# Designing a minibinder for a Paenibacillus UPF0158 protein

A surface that mixes oily side chains, charges and exposed backbone poses an awkward chemical problem. A binder has to cover the nonpolar parts while replacing the hydrogen bonds that polar groups would otherwise make with water. The target here, a UPF0158 family protein from Paenibacillus, offered such a surface to a 71-residue minibinder. All structures were predicted, and whether a change helped, hurt or made no difference to binding was decided by computation, not experiment.

Target sequence: MTERQWDELVATPAFRMDEMSYFLNVETGEIAMLPDDDPREEDEELRLEIAEELYGVYYRVPHLDLDERYNQMCQFTLTVPSGKLRTKLERALSAEHKVLRKFKNALAEDKAELERYHAVVEEANRERVRGWLESIGVRAVVVR

Starting binder: QFKIIRIDSANTMKALVDYADRRLKKFGKDSDEAKRLFDELKKAEKAGDVEKFRKVFRELDDLLDILKEDQ

This is the structural model for those sequences.
């Protein structure tokens, strides 16, 4: 399998879940999405199908919570050479408020490090998806 | 032994557009930039341009995270 087989899942908001749960249908390759806390009548049939078939057809895509996202930013910052940028990133990560905004603003001052940050995070997320798919006995191939 | 499954990129992009739309309505109502990025996301989905879709989605999702933090 090629690296393209994972790209769609790496980009999914499932690892960055925010009020949604995602389910991989291992028979069709489709991603089903359910709101965590706002049940709608149109979702009822899907919700029941998933509940009935959870351990053979539907597998919940793992969640990447805010603590794990923060840890990714910290781990990246540790790889930035000592200097002005690293100091700004450390200050952003230690701020009481608006941590994400301050981190992203500081990182945007250095285009090369910004691109490196995106690449590091994307690869880490790809590895997490690969590990999860292995744990459920699945290899995913992207079509189209 | 692994089961081989085929991921439909169109279905995945549709799910991500639905996700982004919900987040836009919740956190990005007053952001012209978030609205512009969402329009670009839908255009990339319609064109089947997976690489542009991923780039625009990352930009939009990052902006929405910042706007959520501001609330």
């Amino acid at each position: 399998m090629t690296e393209r087989q994972w790209d769609e899942l790496v980009a999914t908001p499932a690892f960055r879940m925010d009020e949604m749960s995602y389910f991989l249908n291992v028979e069709t390759g489709e991603i089903a999405m359910l709101p965590d806390d706002d049940p709608r009548e149109e979702d009822e049939e899907l919700r029941l199908e998933i509940a009935e078939e959870l351990y053979g057809v539907y597998y919940r895509v793992p969640h990447l919570d805010l603590d794990e996202r923060y840890n990714q930013m910290c781990q990246f910052t540790l790889t930035v050479p000592s200097g002005k940028l690293r100091t700004k990133l450390e200050r952003a990560l230690s701020a009481e408020h608006k941590v994400l905004r301050k981190f992203k603003n500081a990182l945007a001052e250095d285009k090369a490090e910004l691109e490196r940050y995106h690449a590091v995070v994307e690869e880490a997320n790809r590895e997490r998806v690969r590990g999860w798919l292995e744990s459920i006995g699945v290899r995913a191939v992207v079509v189209r | 032994q692994f089961k081989i499954i085929r991921i439909d990129s169109a279905n995945t992009m549709k799910a991500l557009v639905d996700y982004a739309d919900r987040r836009l309505k919740k956190f990005g109502k007053d952001s012209d930039e978030a609205k512009r990025l969402f329009d670009e996301l839908k255009k990339a989905e319609k064109a089947g341009d997976v690489e542009k879709f991923r780039k625009v989605f990352r930009e939009l999702d990052d902006l929405l995270d910042i706007l959520k933090e501001d609330q």

In the starting model, the binder's strand paired with the target's C-terminal strand, its first helix lay across target I31, M20 and Y22, and its third helix faced a largely charged surface. Each candidate was made from the best design so far and compared with it. Changed residues always belong to the binder, and the partners they touch belong to the target.

1. The first candidate combined R6M, A10P, R22K and D65F. R6 had rested on target V143, A10 had no steady partner, R22 lay against M20 near R40, and D65 formed a salt bridge with R16. It ranked far worse. The complex could not be modelled with confidence, so there were no reliable contacts to explain the loss, though phenylalanine cannot replace a salt bridge.

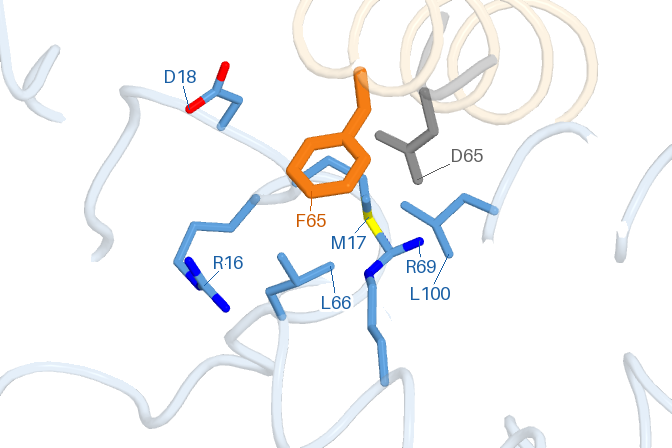
D65F near target R16, R69 and L100, with the old side chain gray, the new one orange and target residues blue. Each close-up shows one of several predicted models, with close polar atoms joined by dashes; only those that persist from model to model count as bonds in the text.

2. Next came K3I, N11G, L16Y and K26F. K3 had hydrogen-bonded to the backbone of target V26, G137 and R139, and N11 to that of I31; L16 touched P13, and K26 paired with E19. The modelled interaction got weaker. Y16 reached target L9 and V10, but I3 merely touched V26, G11 had no steady contact and F26 only grazed D38. The lost polar bonds probably outweighed the added packing.

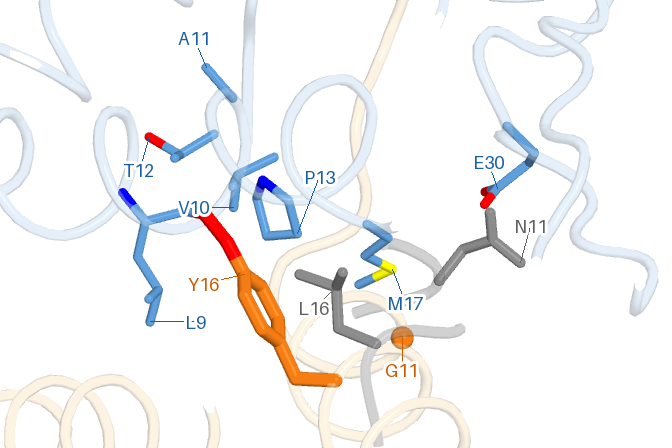
L16Y and N11G beside target L9, V10, P13 and E30.

3. I5K and R23A were tried together. I5 had sat among target L24, V26, V138 and A140 while its backbone paired with R139 and V141; R23 only brushed target D18. This was predicted to be very harmful. K5 kept just the backbone link to V141, and A23 had no steady partner. A charged amine is costly to bury among nonpolar groups, making I5K the likelier cause.

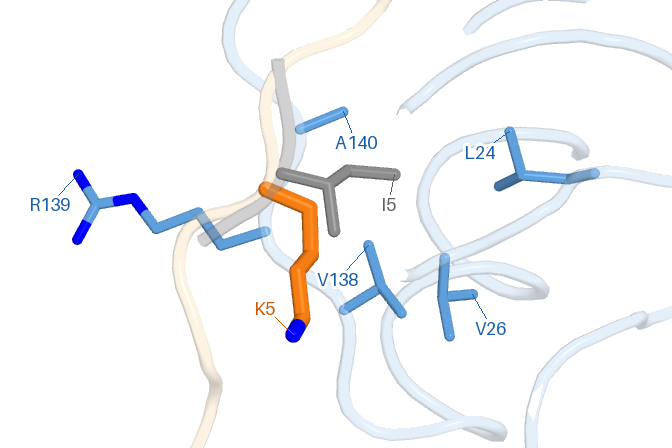
I5K among target L24, V26, V138 and A140.

4. This candidate carried S9H and E69W. S9 had skimmed the target's C-terminus, while E69 nestled against K98, V99 and L100 and hydrogen-bonded to the backbone of residues 99 to 101. A much weaker binder was expected. H9 met target M1, L9 and V142, and W69 found L66 and M73 but lost the hydrogen bonds. Backbone NH groups at a helix start suit a carboxylate, which tryptophan probably could not replace.

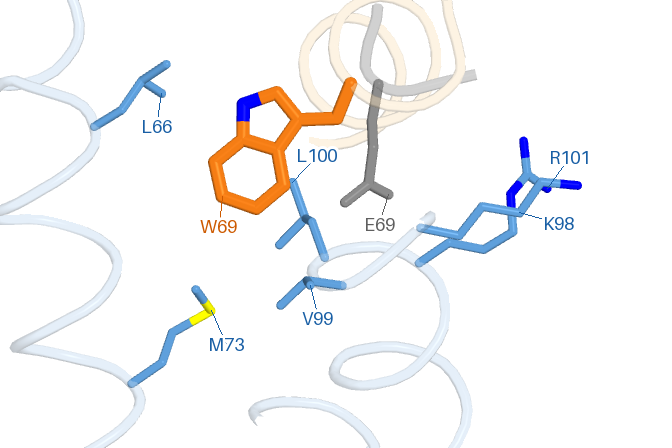
E69W beside target L66, M73 and K98 to R101.

5. N11H, A15L, Y19A and D62S followed. N11 had touched target E30 and bonded to the I31 backbone, A15 touched I31, Y19 lay on M20 and Y22, and D62 made salt bridges with R16 and K104. The candidate ranked better and became the best design so far. H11 kept the backbone bond, L15 spread over target Y22, I31, A32 and M33, A19 met M17, and S62 gave up the salt bridges. Growing position 15 while shrinking 19 may have seated the helix better, though no change was tested alone.

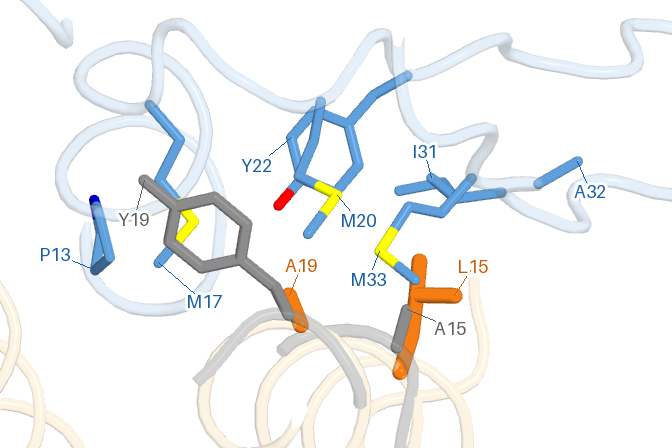
Y19A and A15L against target M17, M20, Y22, I31 and M33.

6. I5F came with S9G. I5 had occupied the patch around target L24, V26 and A140, and S9 touched M1. The pair was computed to be unfavorable. F5 reached L24, G29 and V138 but lost V26, A140 and the backbone pairing, while G9 made only faint contact. The ring may have been too bulky to let the strands meet.

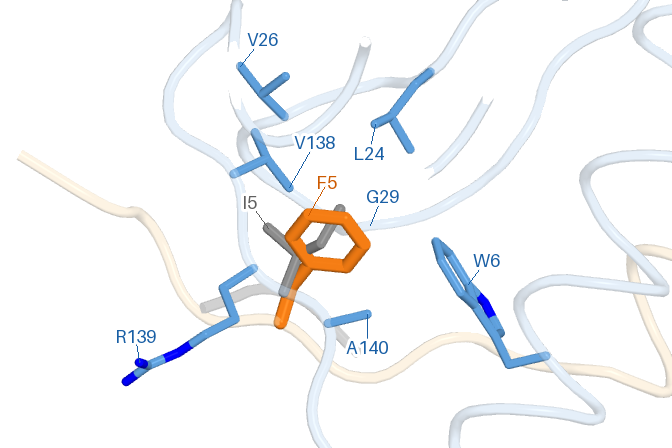
I5F among target L24, V26, G29 and V138.

7. The changes here were Q1N, K3E, I7T and A19V. Q1 had brushed target G137, K3 paired with the G137 and R139 backbone, I7 touched W6 and G29 and paired with V141 and V143, and A19 touched M17. The result ranked worse. N1 stayed peripheral, V19 gained nonpolar contacts and T7 hydrogen-bonded to W6, but positions 3 and 7 lost their backbone pairing. Binder F2 took over the links to G137 and R139, suggesting a strand out of register.

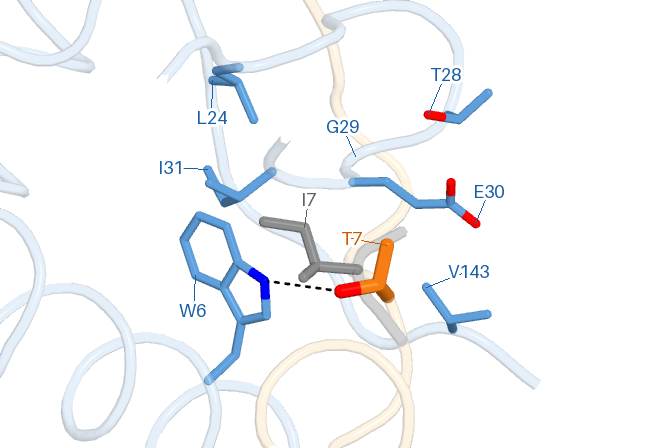
I7T near target W6, G29, E30 and V143.

8. D8S and S62E changed two residues with only faint contacts, D8 to target V143 and S62 to R16 and K104. The modelled interaction got stronger, and both were carried forward in the best design so far. S8 hydrogen-bonded to the backbone of target R144, E62 bonded to H118, and binder R54 reached the E8 backbone. Glutamate's reach may have helped, as might removing an acid near the target's C-terminus.

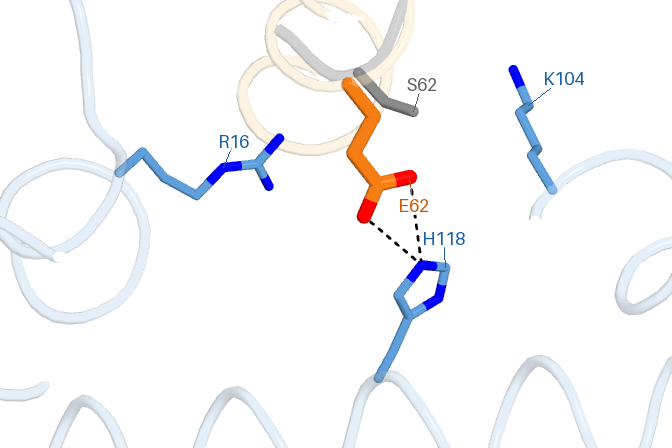
S62E with target R16, K104 and H118.

9. K3R was paired with R22Y. K3 had bonded to the backbone of target V26, G137 and R139, and R22 lay on M20 and P35, near the similarly charged R40. The ranking was about the same, so neither was kept. R3 preserved the strand pairing, and Y22 kept the packing and added target E19. Any relief from repulsion may have been offset when binder K26 lost its salt bridge to D37.

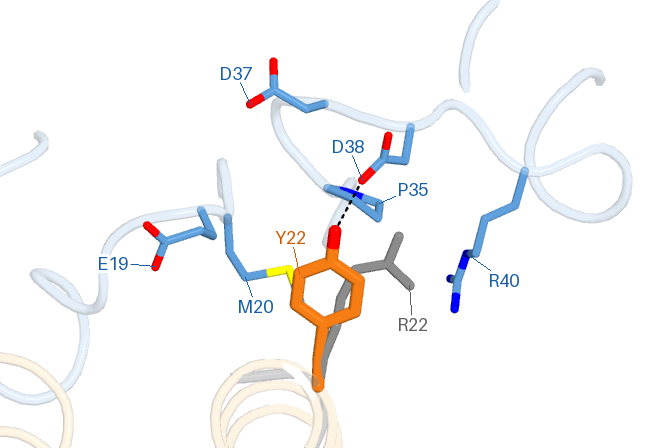
R22Y near target E19, M20, P35 and R40.

10. F2I and I5A replaced a residue resting on target R139 and the isoleucine among L24, V26, V138 and A140. Together they were predicted to be harmless, with no gain to keep. I2 added V138, while A5 touched only L24 but retained its backbone bonds to R139 and V141. Beside the lysine and phenylalanine results, this suggested that intact pairing mattered more than filling the patch.

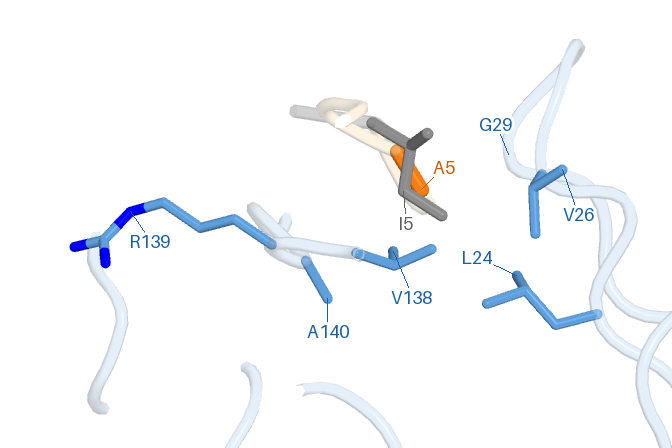
I5A facing target L24, V26, V138 and A140.

11. S8M, F27Y, R58N and E62N came next. S8 had bonded to the target R144 backbone, F27 touched E19, R58 lay on H118 and paired with E122, and E62 bonded to H118. This was computed to be strongly unfavorable. M8 rested on V143, and Y27, N58 and N62 hydrogen-bonded to E19, E122 and R16 respectively. The short, neutral amides left H118 behind, and binder D65 lost its salt bridge to R16, which plausibly loosened the third helix.

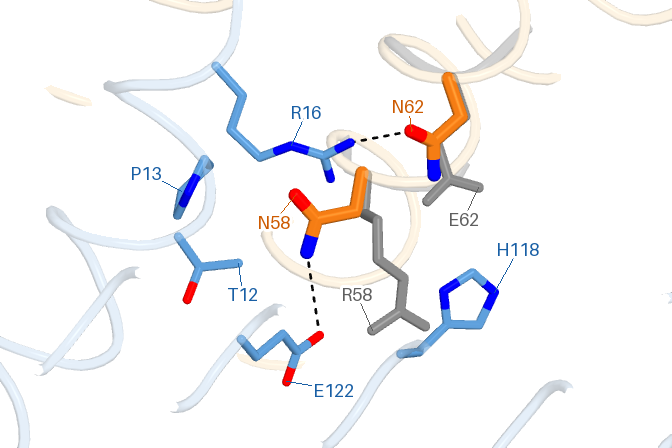
R58N and E62N near target R16, H118 and E122.

12. Another candidate combined L16W, K26H, R58T and D70Q. L16 had grazed target Y22, while K26, R58 and D70 made salt bridges with D37, E122 and R101. It was expected to be a weaker binder. W16 covered target V10, P13 and Y22, but H26 only brushed D38, T58 kept just H118, and Q70 held R101 by a hydrogen bond. The larger ring apparently did not repay the lost charge pairs.

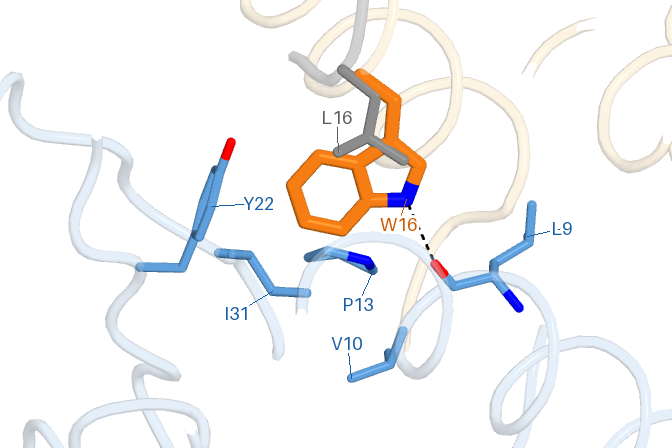
L16W beside target V10, P13 and Y22.

13. I7V, S8W, D18W and E69L were made together. I7 had sat among target W6, L24, G29 and A140 and paired with V141 and V143; S8 bonded to R144, D18 touched M33, and E69 held the backbone of V99 to R101. The modelled interaction got much weaker. The binder shifted, leaving V7 and W8 against target E8, W18 on M20, P35 and R40, and L69 on L66 and L100. Losing both strand pairing and the glutamate's hydrogen bonds probably unseated it.

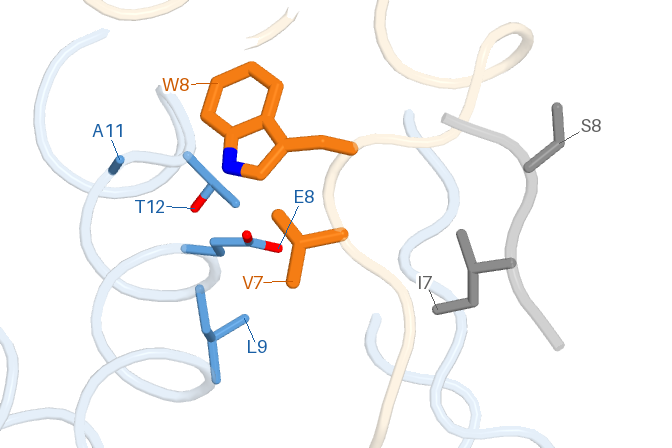
I7V and S8W near target E8, L9 and A11, with the old binder laid onto the new pose.

14. R6V and T12V altered residues resting on target V143 and L9, respectively. The ranking hardly moved, and the best design so far stood. Each valine kept the same partner, suggesting that a little nonpolar surface sufficed. Binder S8 lost its bond to R144 at no evident cost.

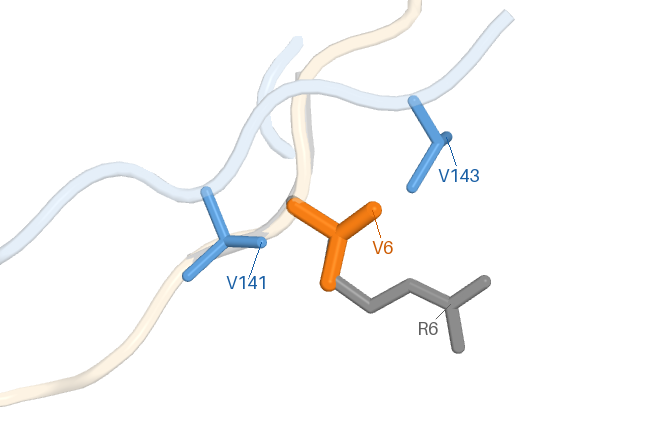
R6V beside target V141 and V143.

15. T12A and I66M followed. T12 had touched target L9, and I66 fitted against L100, R101 and K104. The combination was predicted to be harmful. A12 scarcely reached L9, M66 lost K104, and binder E69 lost its packing against V99. Either site may have benefited from a compact, branched side chain.

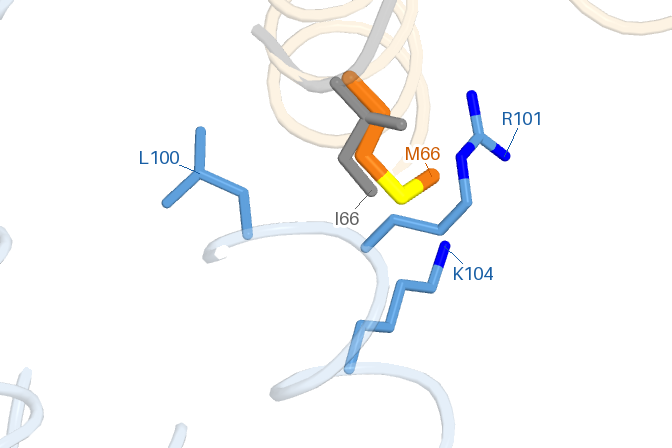
I66M against target L100, R101 and K104.

16. This candidate had Q1H, F2I, S9V and D18E. Q1 had brushed target G137, F2 touched R139, S9 hydrogen-bonded with the V143 backbone, and D18 touched M33. Predicted binding was essentially unchanged, and nothing was carried forward. H1 and E18 kept the same partners, I2 added G137 and V138, and V9 touched V142. The backbone link from position 9 to V143 survived, which may explain why the serine hydroxyl was dispensable.

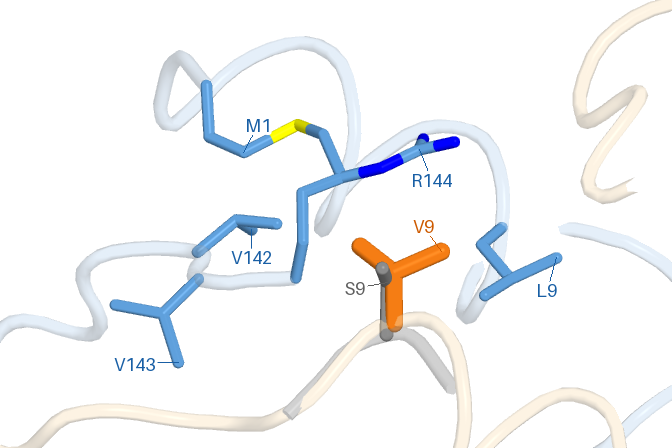
S9V beside target V142, V143 and R144.

17. K3D, R22Q, F57W and R58A were combined. K3 had bonded to the backbone of target V26, G137 and R139, R22 lay on M20 and P35, F57 on P13, and R58 engaged H118 and E122. The candidate ranked worse. D3 kept the strand pairing but lost V26, Q22 lost P35, W57 added target T12, and A58 lost both partners. Removing R58 was a plausible cause, although it was only ever replaced alongside other residues.

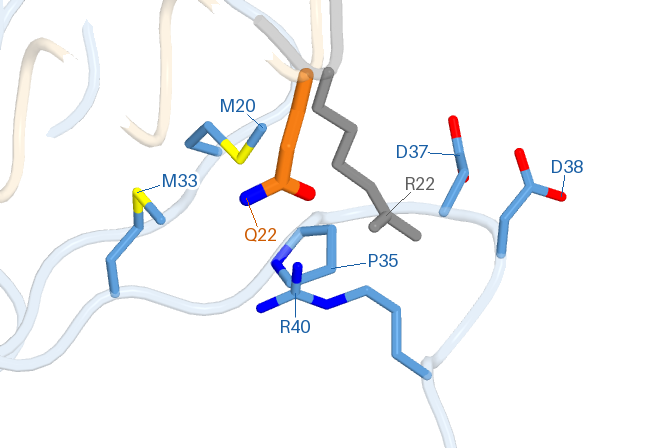
R22Q near target M20, P35 and R40.

18. Next were I4T, S9V, A10P and T12V. I4 had grazed target R139 and V141, S9 bonded to V143, A10 grazed R144, and T12 touched L9. The effect was computed to be neutral, and the set was not kept. T4 and P10 stayed marginal, V9 kept the backbone bond and touched V142 and R144, and V12 still met L9. Proline often fits a helix's first turn, and its tolerance here suggested that A10P alone did not explain the first candidate's result.

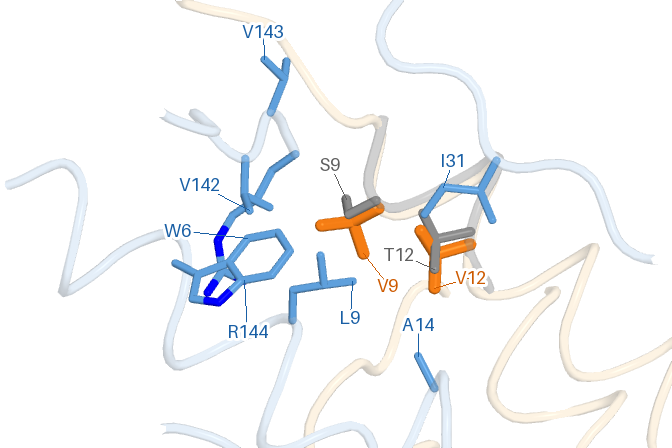
S9V and T12V near target L9, V142, V143 and R144.

19. K3R was tried with V50A. K3 had bonded to the backbone of target V26, G137 and R139, and V50 only skimmed L9. This ranked about level with the best design so far, which stayed in place. R3 again touched V26 and preserved the pairing, and A50 remained peripheral. Arginine seemed a fair substitute for lysine here.

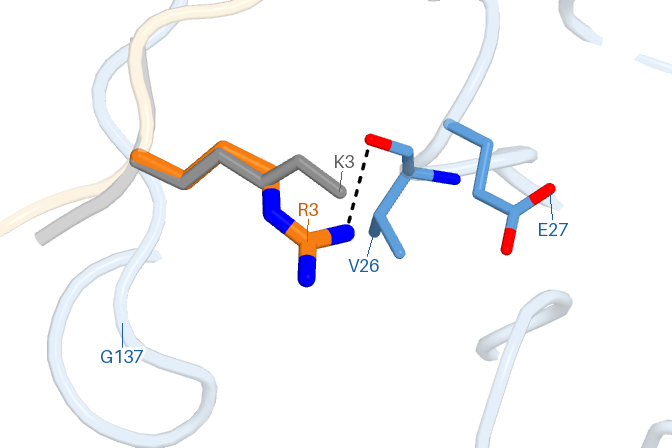
K3R beside target V26, E27 and G137.

The best design overall was candidate 8, which differed from the start by D8S, N11H, A15L, Y19A and D62E. It ranked far better than the starting binder, and its interface was predicted with confidence.

Final binder: QFKIIRISSAHTMKLLVDAADRRLKKFGKDSDEAKRLFDELKKAEKAGDVEKFRKVFRELDELLDILKEDQ

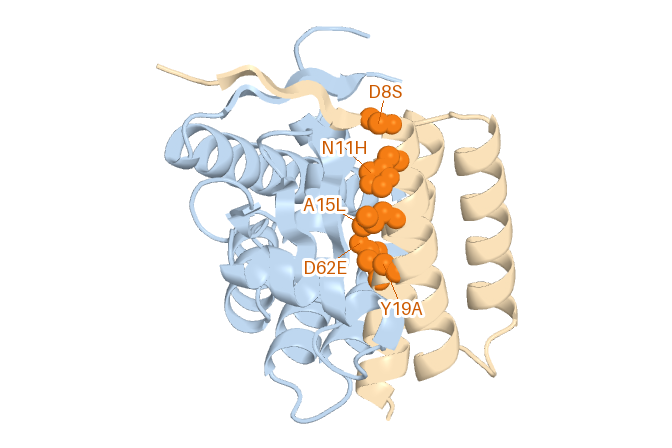
The whole final complex, with the target pale blue, the binder pale orange and side chains that differ from the start as orange spheres.

Most changes came in groups, so the lessons about individual residues are inferences. The predictions favored a binder strand paired with target G137 to V143 through positions 3, 5, 7 and 9. Position 3 suited lysine or arginine, position 5 isoleucine or alanine, and position 7 its original isoleucine. Charge or an aromatic ring at 5, and acids at 3, appeared only in candidates that ranked worse.

On the first helix, the predictions favored a hydrogen bond from position 11 to the target I31 backbone, and leucine at 15 over target Y22, I31 and M33, together with a small residue at 19. Threonine or valine at 12 covered target L9.

On the third helix, they favored matched polar partners: binder R58 against target H118 and E122, E62 against H118, D61 and D65 against R16, and D70 against R101. Binder I66 supplied branched packing beside target L100, and E69 held the backbone of V99 to R101. Above all, the predictions argued against trading that glutamate, the strand pairing or several salt bridges at once for extra hydrophobic bulk.